Q: What is the target?

A: The glycine cleavage system H protein from leotiomyceta, a group of fungi. Its sequence is: MASIARCLRIARPSVVSAFAQSSVRIARPFSVTANNELRKYTREHEWIELSDDKKTGYVGISSYAAKALGDVVFVELPEEGKEVHAGDALGAVESVKSAADINAPVSCKVIASNLTLEESPSTINKVPEDHSASGGWVAKVQVTDQGIADLEKLMDEEAYKEFTAAEDH

Q: And the starting binder?

A: A three-helix minibinder of 69 residues: SFEEGVETLKRLKRRFRRRLLAIKRNFSGSRRWAASKEARREYVAALRRVLEENDGERFLERLREIGFF

Predicted starting complex, target first:
Amino acid sequence: MASIARCLRIARPSVVSAFAQSSVRIARPFSVTANNELRKYTREHEWIELSDDKKTGYVGISSYAAKALGDVVFVELPEEGKEVHAGDALGAVESVKSAADINAPVSCKVIASNLTLEESPSTINKVPEDHSASGGWVAKVQVTDQGIADLEKLMDEEAYKEFTAAEDH
Amino acid sequence: SFEEGVETLKRLKRRFRRRLLAIKRNFSGSRRWAASKEARREYVAALRRVLEENDGERFLERLREIGFF
């Protein structure tokens, strides 16, 4: 019962992850296209959204993973100051259906945890990929020097969509 | 009843939270992670039993409506 990916294989969800909302804010076309370089995904269905300087970022689980988990009832958040290598367990998500570790996408140090998830873990079901104050992000992290190298192993959003589409078949 | 099920879940959550605090006090590193994982598994198993005893999916839907989680 280690990773989100293992839980997904056992459940074999047939649901394709809903793509991000169609942009009703068409007035900003180029700023939207730049997001692909700042958002990366793991094969274990974690995401990281980087700051412009790539020194900090937000971490969470993908919409695909949140749908496969079902109703989230508890999130174990990392302690501030915790240092981890890529692939180490950063936290955990428990749902009515299953449980999964949230693995660090890159080597990093935890700056903050999304404490609203202690009271409202279902926020992960509603807005899993939103890194705003009311979003379902799990942790804000400082990317280490090794973490910058780790980013090169991750998928961008297009590659991730292809990856999840292939898993559904 | 729904009210009785919710009170049962509240007691379960309080016991679970108390257990997590004790684990954080007494363990660190991989031992804390393993103990927390065991506690989480037991909590979810107990939660599932309460759901089954209280009309299952219908009870869960009502919990969503009140934002219990």
């Amino acid at each position: 019962m280690a990773s989100i990916a293992r839980c997904l294989r056992i459940a074999r969800p047939s649901v394709v992850s809903a793509f991000a909302q169609s942009s009703v804010r068409i007035a900003r076309p180029f700023s939207v296209t730049a997001n692909n370089e700042l958002r990366k995904y793991t094969r274990e269905h974690e995401w990281i959204e980087l700051s412009d300087d790539k020194k900090t970022g937000y971490v969470g689980i993908s919409s695909y993973a949140a749908k496969a988990l079902g109703d989230v009832v508890f999130v174990e958040l990392p302690e501030e100051g915790k240092e981890v290598h890529a692939g180490d367990a950063l936290g955990a998500v428990e749902s009515v259906k299953s449980a999964a570790d949230i693995n660090a996408p890159v080597s990093c140090k935890v700056i903050a945890s999304n404490l609203t998830l202690e009271e409202s873990p279902s926020t992960i079901n509603k807005v899993p990929e939103d890194h705003s104050a009311s979003g379902g992000w799990v942790a804000k992290v400082q990317v280490t020097d090794q973490g910058i190298a780790d980013l090169e192993k991750l998928m961008d959003e297009e590659a991730y969509k292809e990856f999840t589409a292939a898993e559904d078949h | 009843s729904f009210e009785e099920g919710v009170e049962t879940l509240k007691r379960l959550k309080r016991r679970f939270r108390r257990r997590l605090l004790a684990i954080k006090r007494n363990f660190s590193g991989s031992r804390r992670w393993a103990a927390s994982k065991e506690a989480r598994r037991e909590y979810v198993a107990a939660l599932r039993r309460v759901l089954e005893e209280n009309d299952g999916e219908r009870f869960l839907e009502r919990l969503r409506e009140i934002g219990f989680f």

Q: Where does it sit?

A: Over target strands carrying V73, F74, E76 and E94, loops carrying D71, E79 and V96, and a helical region from E118 to K126. All structures and binding outcomes here are computed, not measured. Each trial alters the baseline, meaning the best design so far.

Q: The first swap is R17E. The binder's R17, in helix 1, grazes the target's E118 and E119. What is the predicted consequence?

A: Greatly reduced binding, with no reliable pose. A negative side chain beside these glutamates probably repels them.

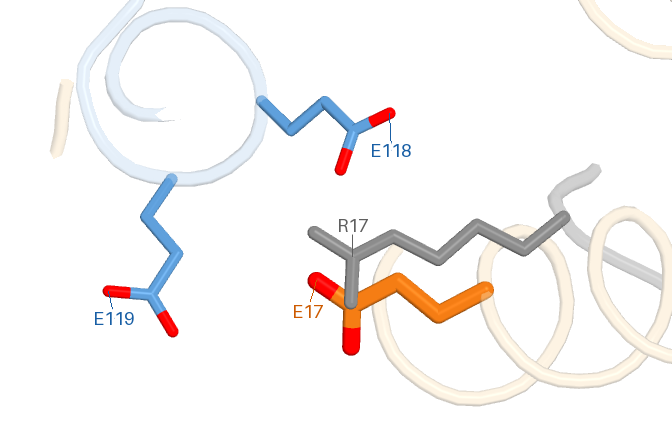
R17E near E118 and E119, with the old side chain gray, the new one orange and target residues blue. Throughout, dashed lines are the polar contacts of just the one model drawn; the text goes by what most predictions agree on, which may be fewer bonds.

Q: In K37R/F69V, helix 2's K37 brushes the target's M1, while F69, the binder's last residue, rests on V73 and hydrogen-bonds to S122 through its backbone. How does the variant fare?

A: Far worse in the prediction, which finds no convincing complex. Valine may be too small to replace the ring, but either swap could be responsible.

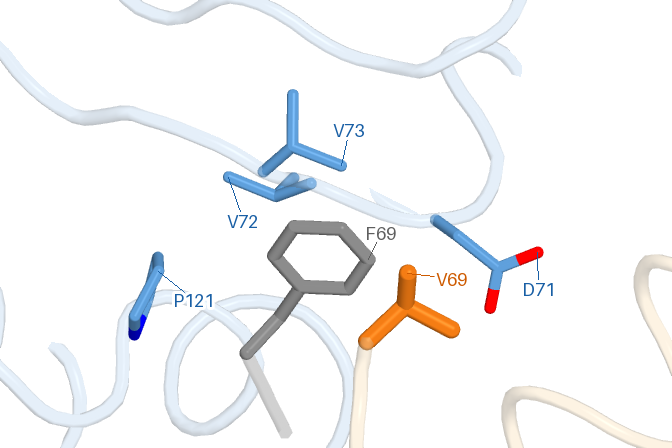
F69V with the target's D71, V72, V73 and P121.

Q: Is K37V alone, at that light contact with M1, bad news?

A: Yes, predicted binding suffers badly and the pose becomes uncertain. So faint a contact doesn't explain this, though valine's poor fit to helices might contribute.

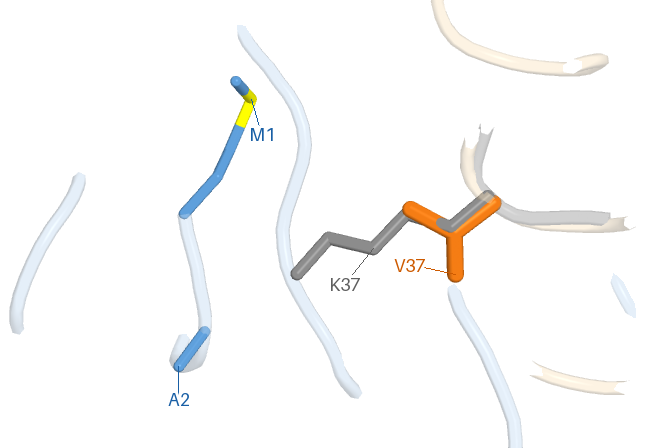
K37V laid onto the baseline pose, near the target's M1 and A2.

Q: L47, in helix 2, lies against the target's V73. What would you expect from L47Y?

A: Expect much weaker binding, with no dependable pose. Tyrosine is probably too bulky or too polar for a spot that suits leucine.

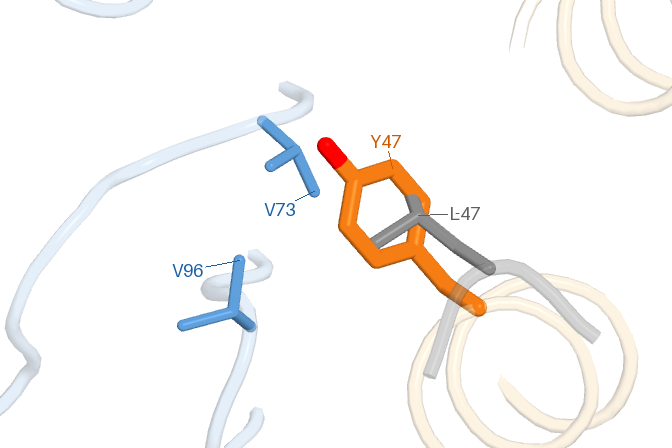
L47Y with the target's V73 and V96.

Q: R40, also in helix 2, packs against the target's F74, E76 and E94 and forms salt bridges with both glutamates. Is the binder worse after R40N?

A: Yes, far worse by prediction, and it cannot be placed with confidence. Short, neutral asparagine presumably lacks the reach and charge to span the glutamates.

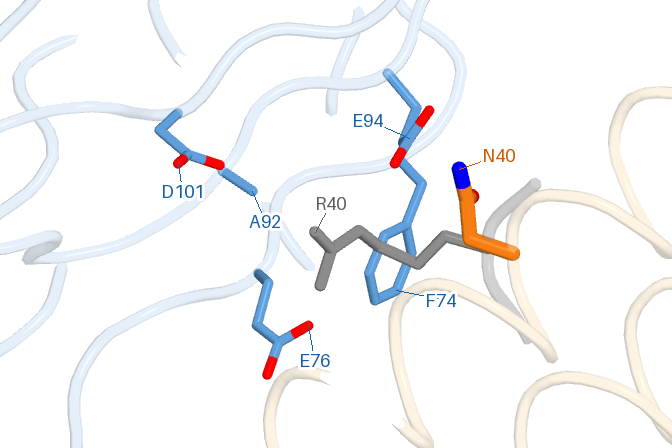
R40N laid onto the baseline pose, with the target's F74, E76, A92, E94 and D101.

Q: Neither N26 in helix 1 nor G67 in the closing loop touches the target consistently. Does N26R/G67N sacrifice binding strength?

A: No, predicted strength improves, and this becomes the baseline. N67 hydrogen-bonds to the target's K126, while R26 makes no lasting contact. The new bond may help, as may extra positive charge facing an acidic target, but neither swap is tested alone.

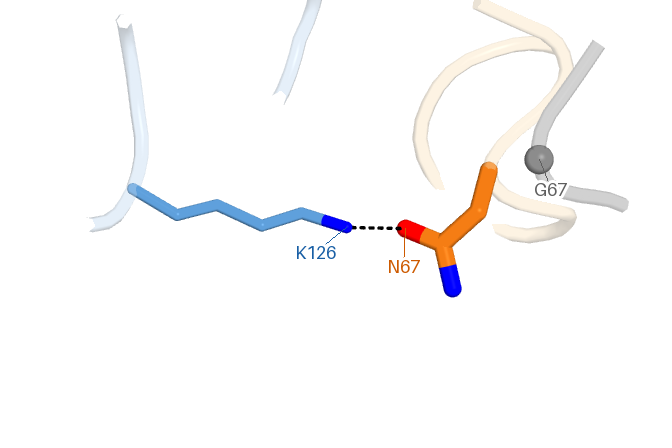
G67N with the target's K126.

Q: R17 now hydrogen-bonds to the backbone of the target's E118, and F69 still meets V73 and S122. What is the consequence of R17L/F69Y?

A: Sharply reduced predicted binding, without a trustworthy pose. Leucine cannot make that hydrogen bond, and tyrosine brings a hydroxyl near a nonpolar surface. Their effects can't be separated.

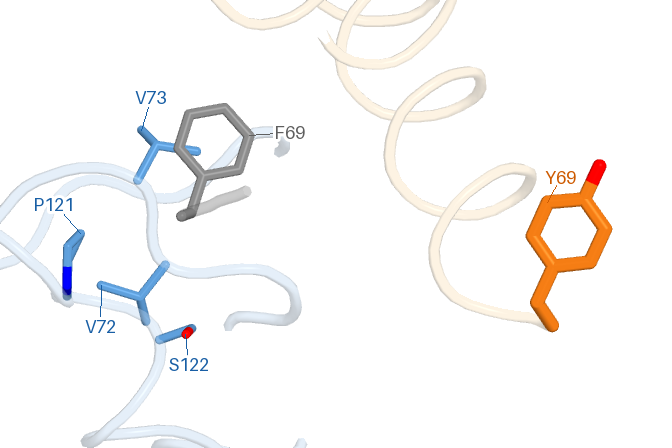
F69Y laid onto the baseline pose, with the target's V72, V73, P121 and S122.

Q: R41, in helix 2, has no regular partner on the target. How does R41L compare with the baseline?

A: It is predicted to fare far worse. L41 merely skims the target's E94, which doesn't account for the drop. A greasy side chain may be unwelcome beside that acid.

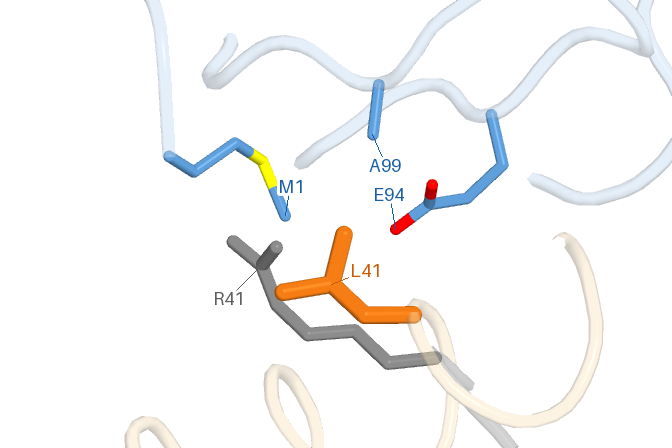
R41L with the target's M1, E94 and A99.

Q: Helix 2's Y43 lightly touches the target's V73 and F74, and helix 3's R64 lies against D71 in a salt bridge. Is Y43K/R64E bad news?

A: Yes, modelled binding falls steeply and no credible pose emerges. E64 would face a like charge, and K43 would put a charge by hydrophobic residues. Either could do the damage.

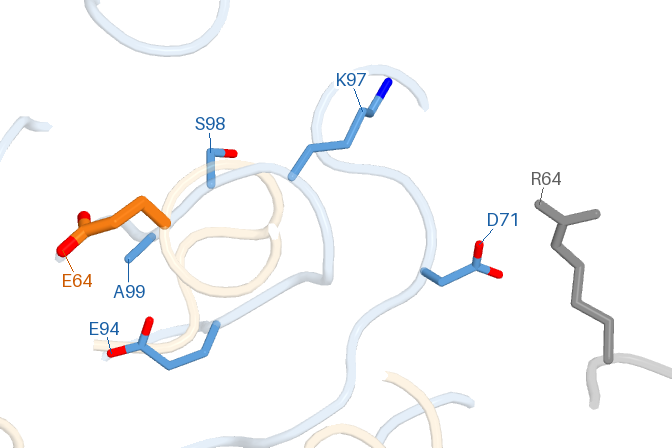
R64E laid onto the baseline pose, with the target's D71, E94, K97, S98 and A99.

Q: S36, in helix 2, only just reaches the target's E76. What would you expect from S36R?

A: Expect stronger binding, so the swap is carried forward. R36 lies along E76 and forms a salt bridge with it, which probably outweighs the binder's W33 losing its packing on the target's A92.

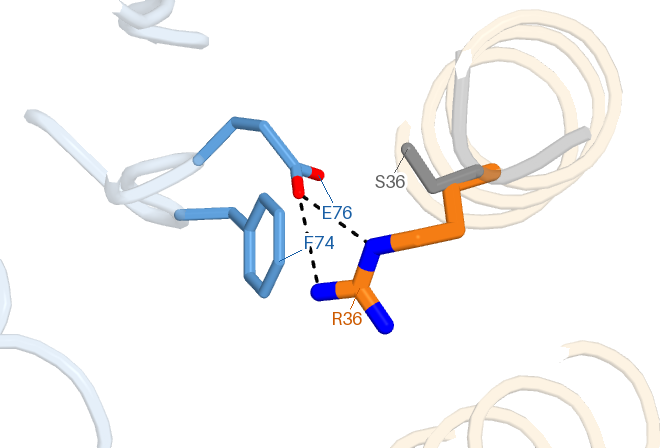
S36R with the target's F74 and E76.

Q: F69 sits on the target's V73, with backbone hydrogen bonds to S122. Is the binder worse after F69W?

A: Yes, much worse in the prediction. W69 keeps V73 and the backbone-to-backbone bond but loses the other link to S122. The binder's L60 and R64 also stop packing against the target's D71, suggesting that the larger ring nudges helix 3 away.

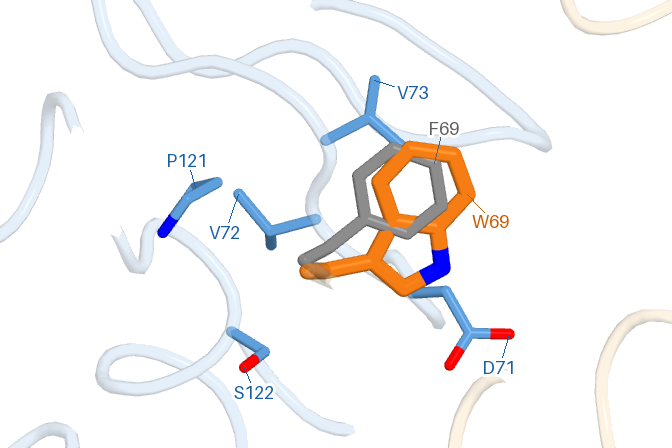
F69W with the target's D71, V72, V73, P121 and S122.

Q: L51, in helix 2, packs against the target's V96. Does L51I sacrifice strength?

A: No, computed strength improves, and I51 joins the baseline. It touches the same valine, so the contacts offer no explanation. Its different branching may simply fit more snugly.

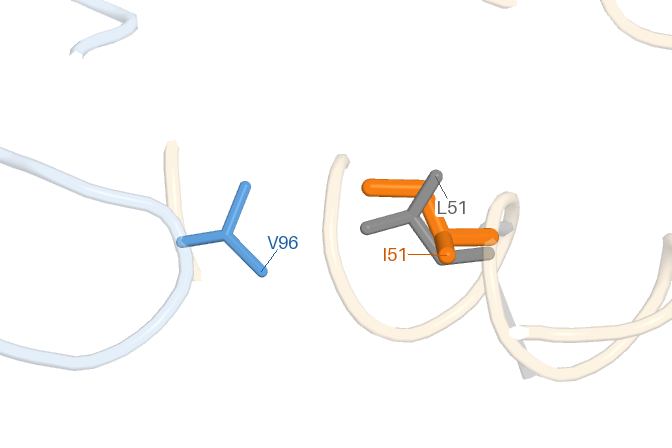
L51I with the target's V96.

Q: What is the consequence of L47A, at the leucine covering the target's V73?

A: Much reduced predicted binding. A47 loses steady contact, and although the binder's V44 now meets V73, that apparently doesn't compensate. Together with the tyrosine result, this suggests a need for a medium-sized hydrophobic side chain.

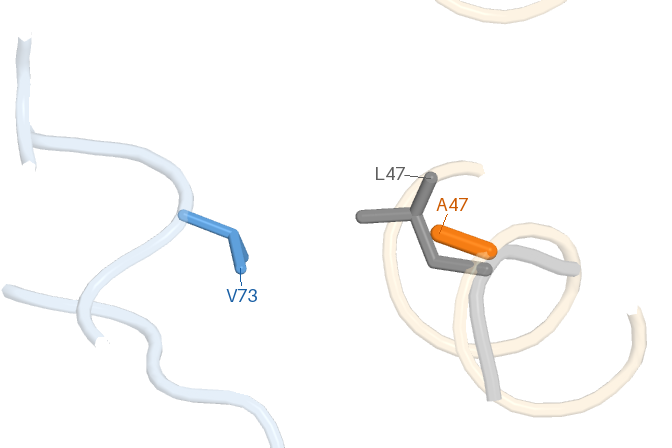
L47A with the target's V73.

Q: R41 still lacks a steady contact, and F69 holds the target's V73 and S122. How does R41H/F69W fare?

A: Worse than the baseline, by prediction. H41 gains a hydrogen bond to the target's E94, while W69 stays on V73 but again loses a link to S122. Tryptophan is the likelier cause, given its earlier result.

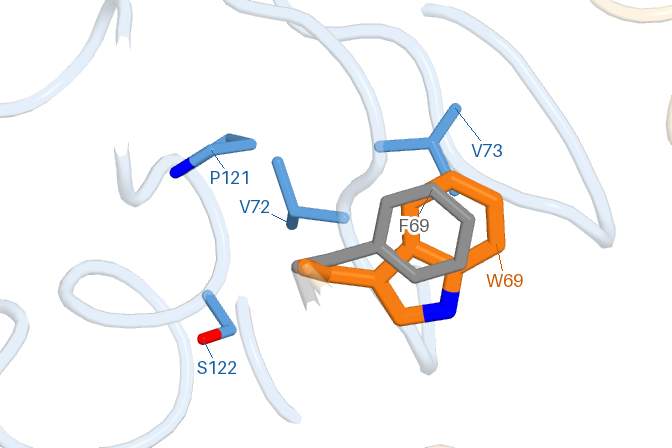
F69W with the target's V72, V73, P121 and S122.

Q: Is R41H alone, replacing that unpartnered arginine, bad news?

A: No, it's neutral: predicted binding is about the same, and the baseline stands. H41 only grazes the target's E94. This points to W69 in the previous trial, and suggests that position 41 can do without arginine if it stays polar.

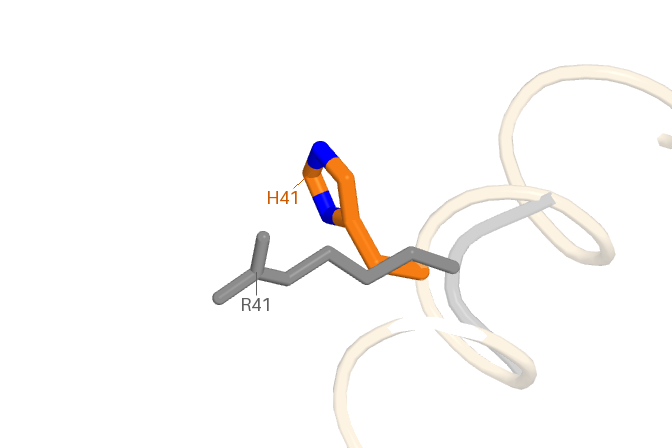
R41H, with no target residue close enough to be drawn.

Q: R32, in helix 2, forms a salt bridge with the target's E79. What would you expect from R32V?

A: Expect far weaker binding. V32 makes no stable contact, and the binder's K37 loses the packing it has by now on the target's M1. The missing charge pair probably helps pin down this end of the helix.

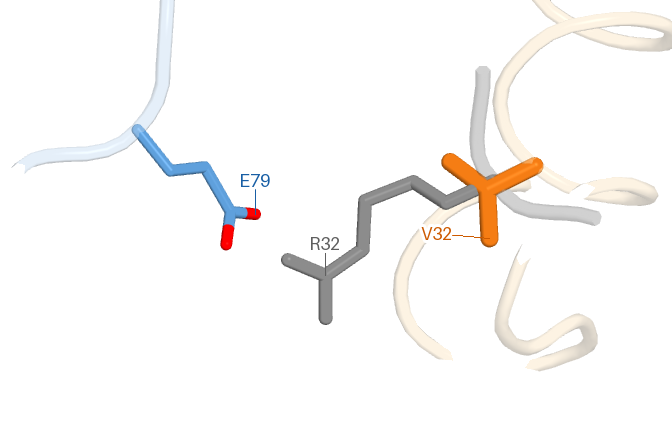
R32V with the target's E79.

Q: R40 still lies on the target's F74 and bridges E76 and E94, now with R36 nearby. Is this baseline worse after R40N?

A: Yes, again far worse in the prediction, with no reliable pose. R36 seemingly cannot stand in, perhaps because it pairs with E76 but not E94.

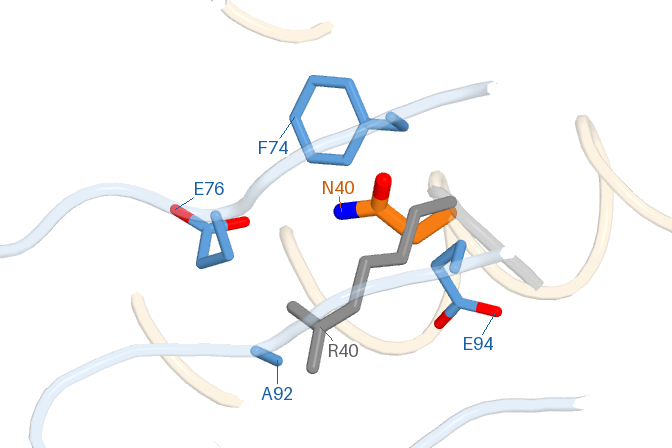
R40N laid onto the baseline pose, with the target's F74, E76, A92 and E94.

Q: R17 now forms a salt bridge with the target's E119. Does R17N sacrifice strength?

A: No, predicted strength is roughly preserved, though N17 has no steady contact. The baseline keeps R17. The bridge appears dispensable, so the earlier loss with glutamate probably reflects repulsion.

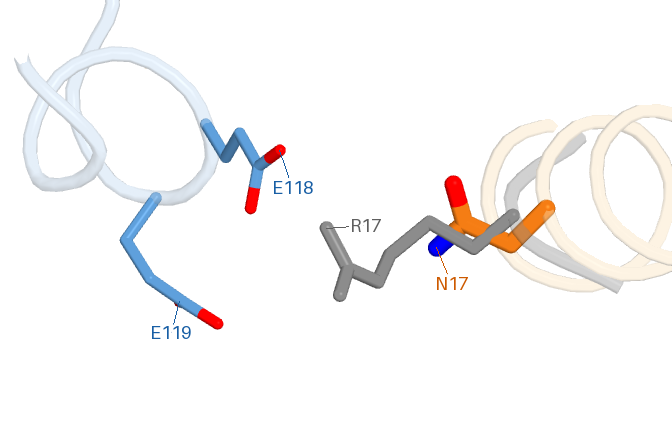
R17N with the target's E118 and E119.

Q: Which design comes out best overall?

A: The one carrying N26R/S36R/L51I/G67N. It has a confidently modelled interface and is predicted to bind far better than the start. Its sequence is: SFEEGVETLKRLKRRFRRRLLAIKRRFSGSRRWAARKEARREYVAALRRVIEENDGERFLERLREINFF

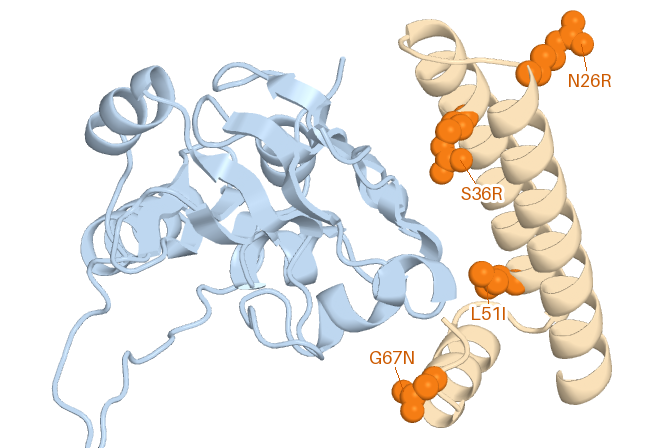
The final complex, with the target pale blue, the binder pale orange and the side chains that differ from the start as orange spheres.

Q: So what does this target want from a binder?

A: The predictions favor long, positive side chains along helix 2, facing the target's acids: R40 between E76 and E94, R36 on E76, and R32 on E79. They also favor closely sized hydrophobic ones, with L47 and F69 on the target's V73 and I51 on V96.

The binder's F16 and L20 on F74, W33 on E76, and R48 and L60 on V96 contribute contacts but are untested. R64 on D71 and N67 on K126 look useful, though each changes only alongside another swap.

Positions 17 and 41 tolerate the neutral polar residues tried. The predictions argue against an acid at 17, leucine at 41, valine at 37, short neutral replacements at 32 or 40, a much larger or smaller residue at 47, and tryptophan at 69.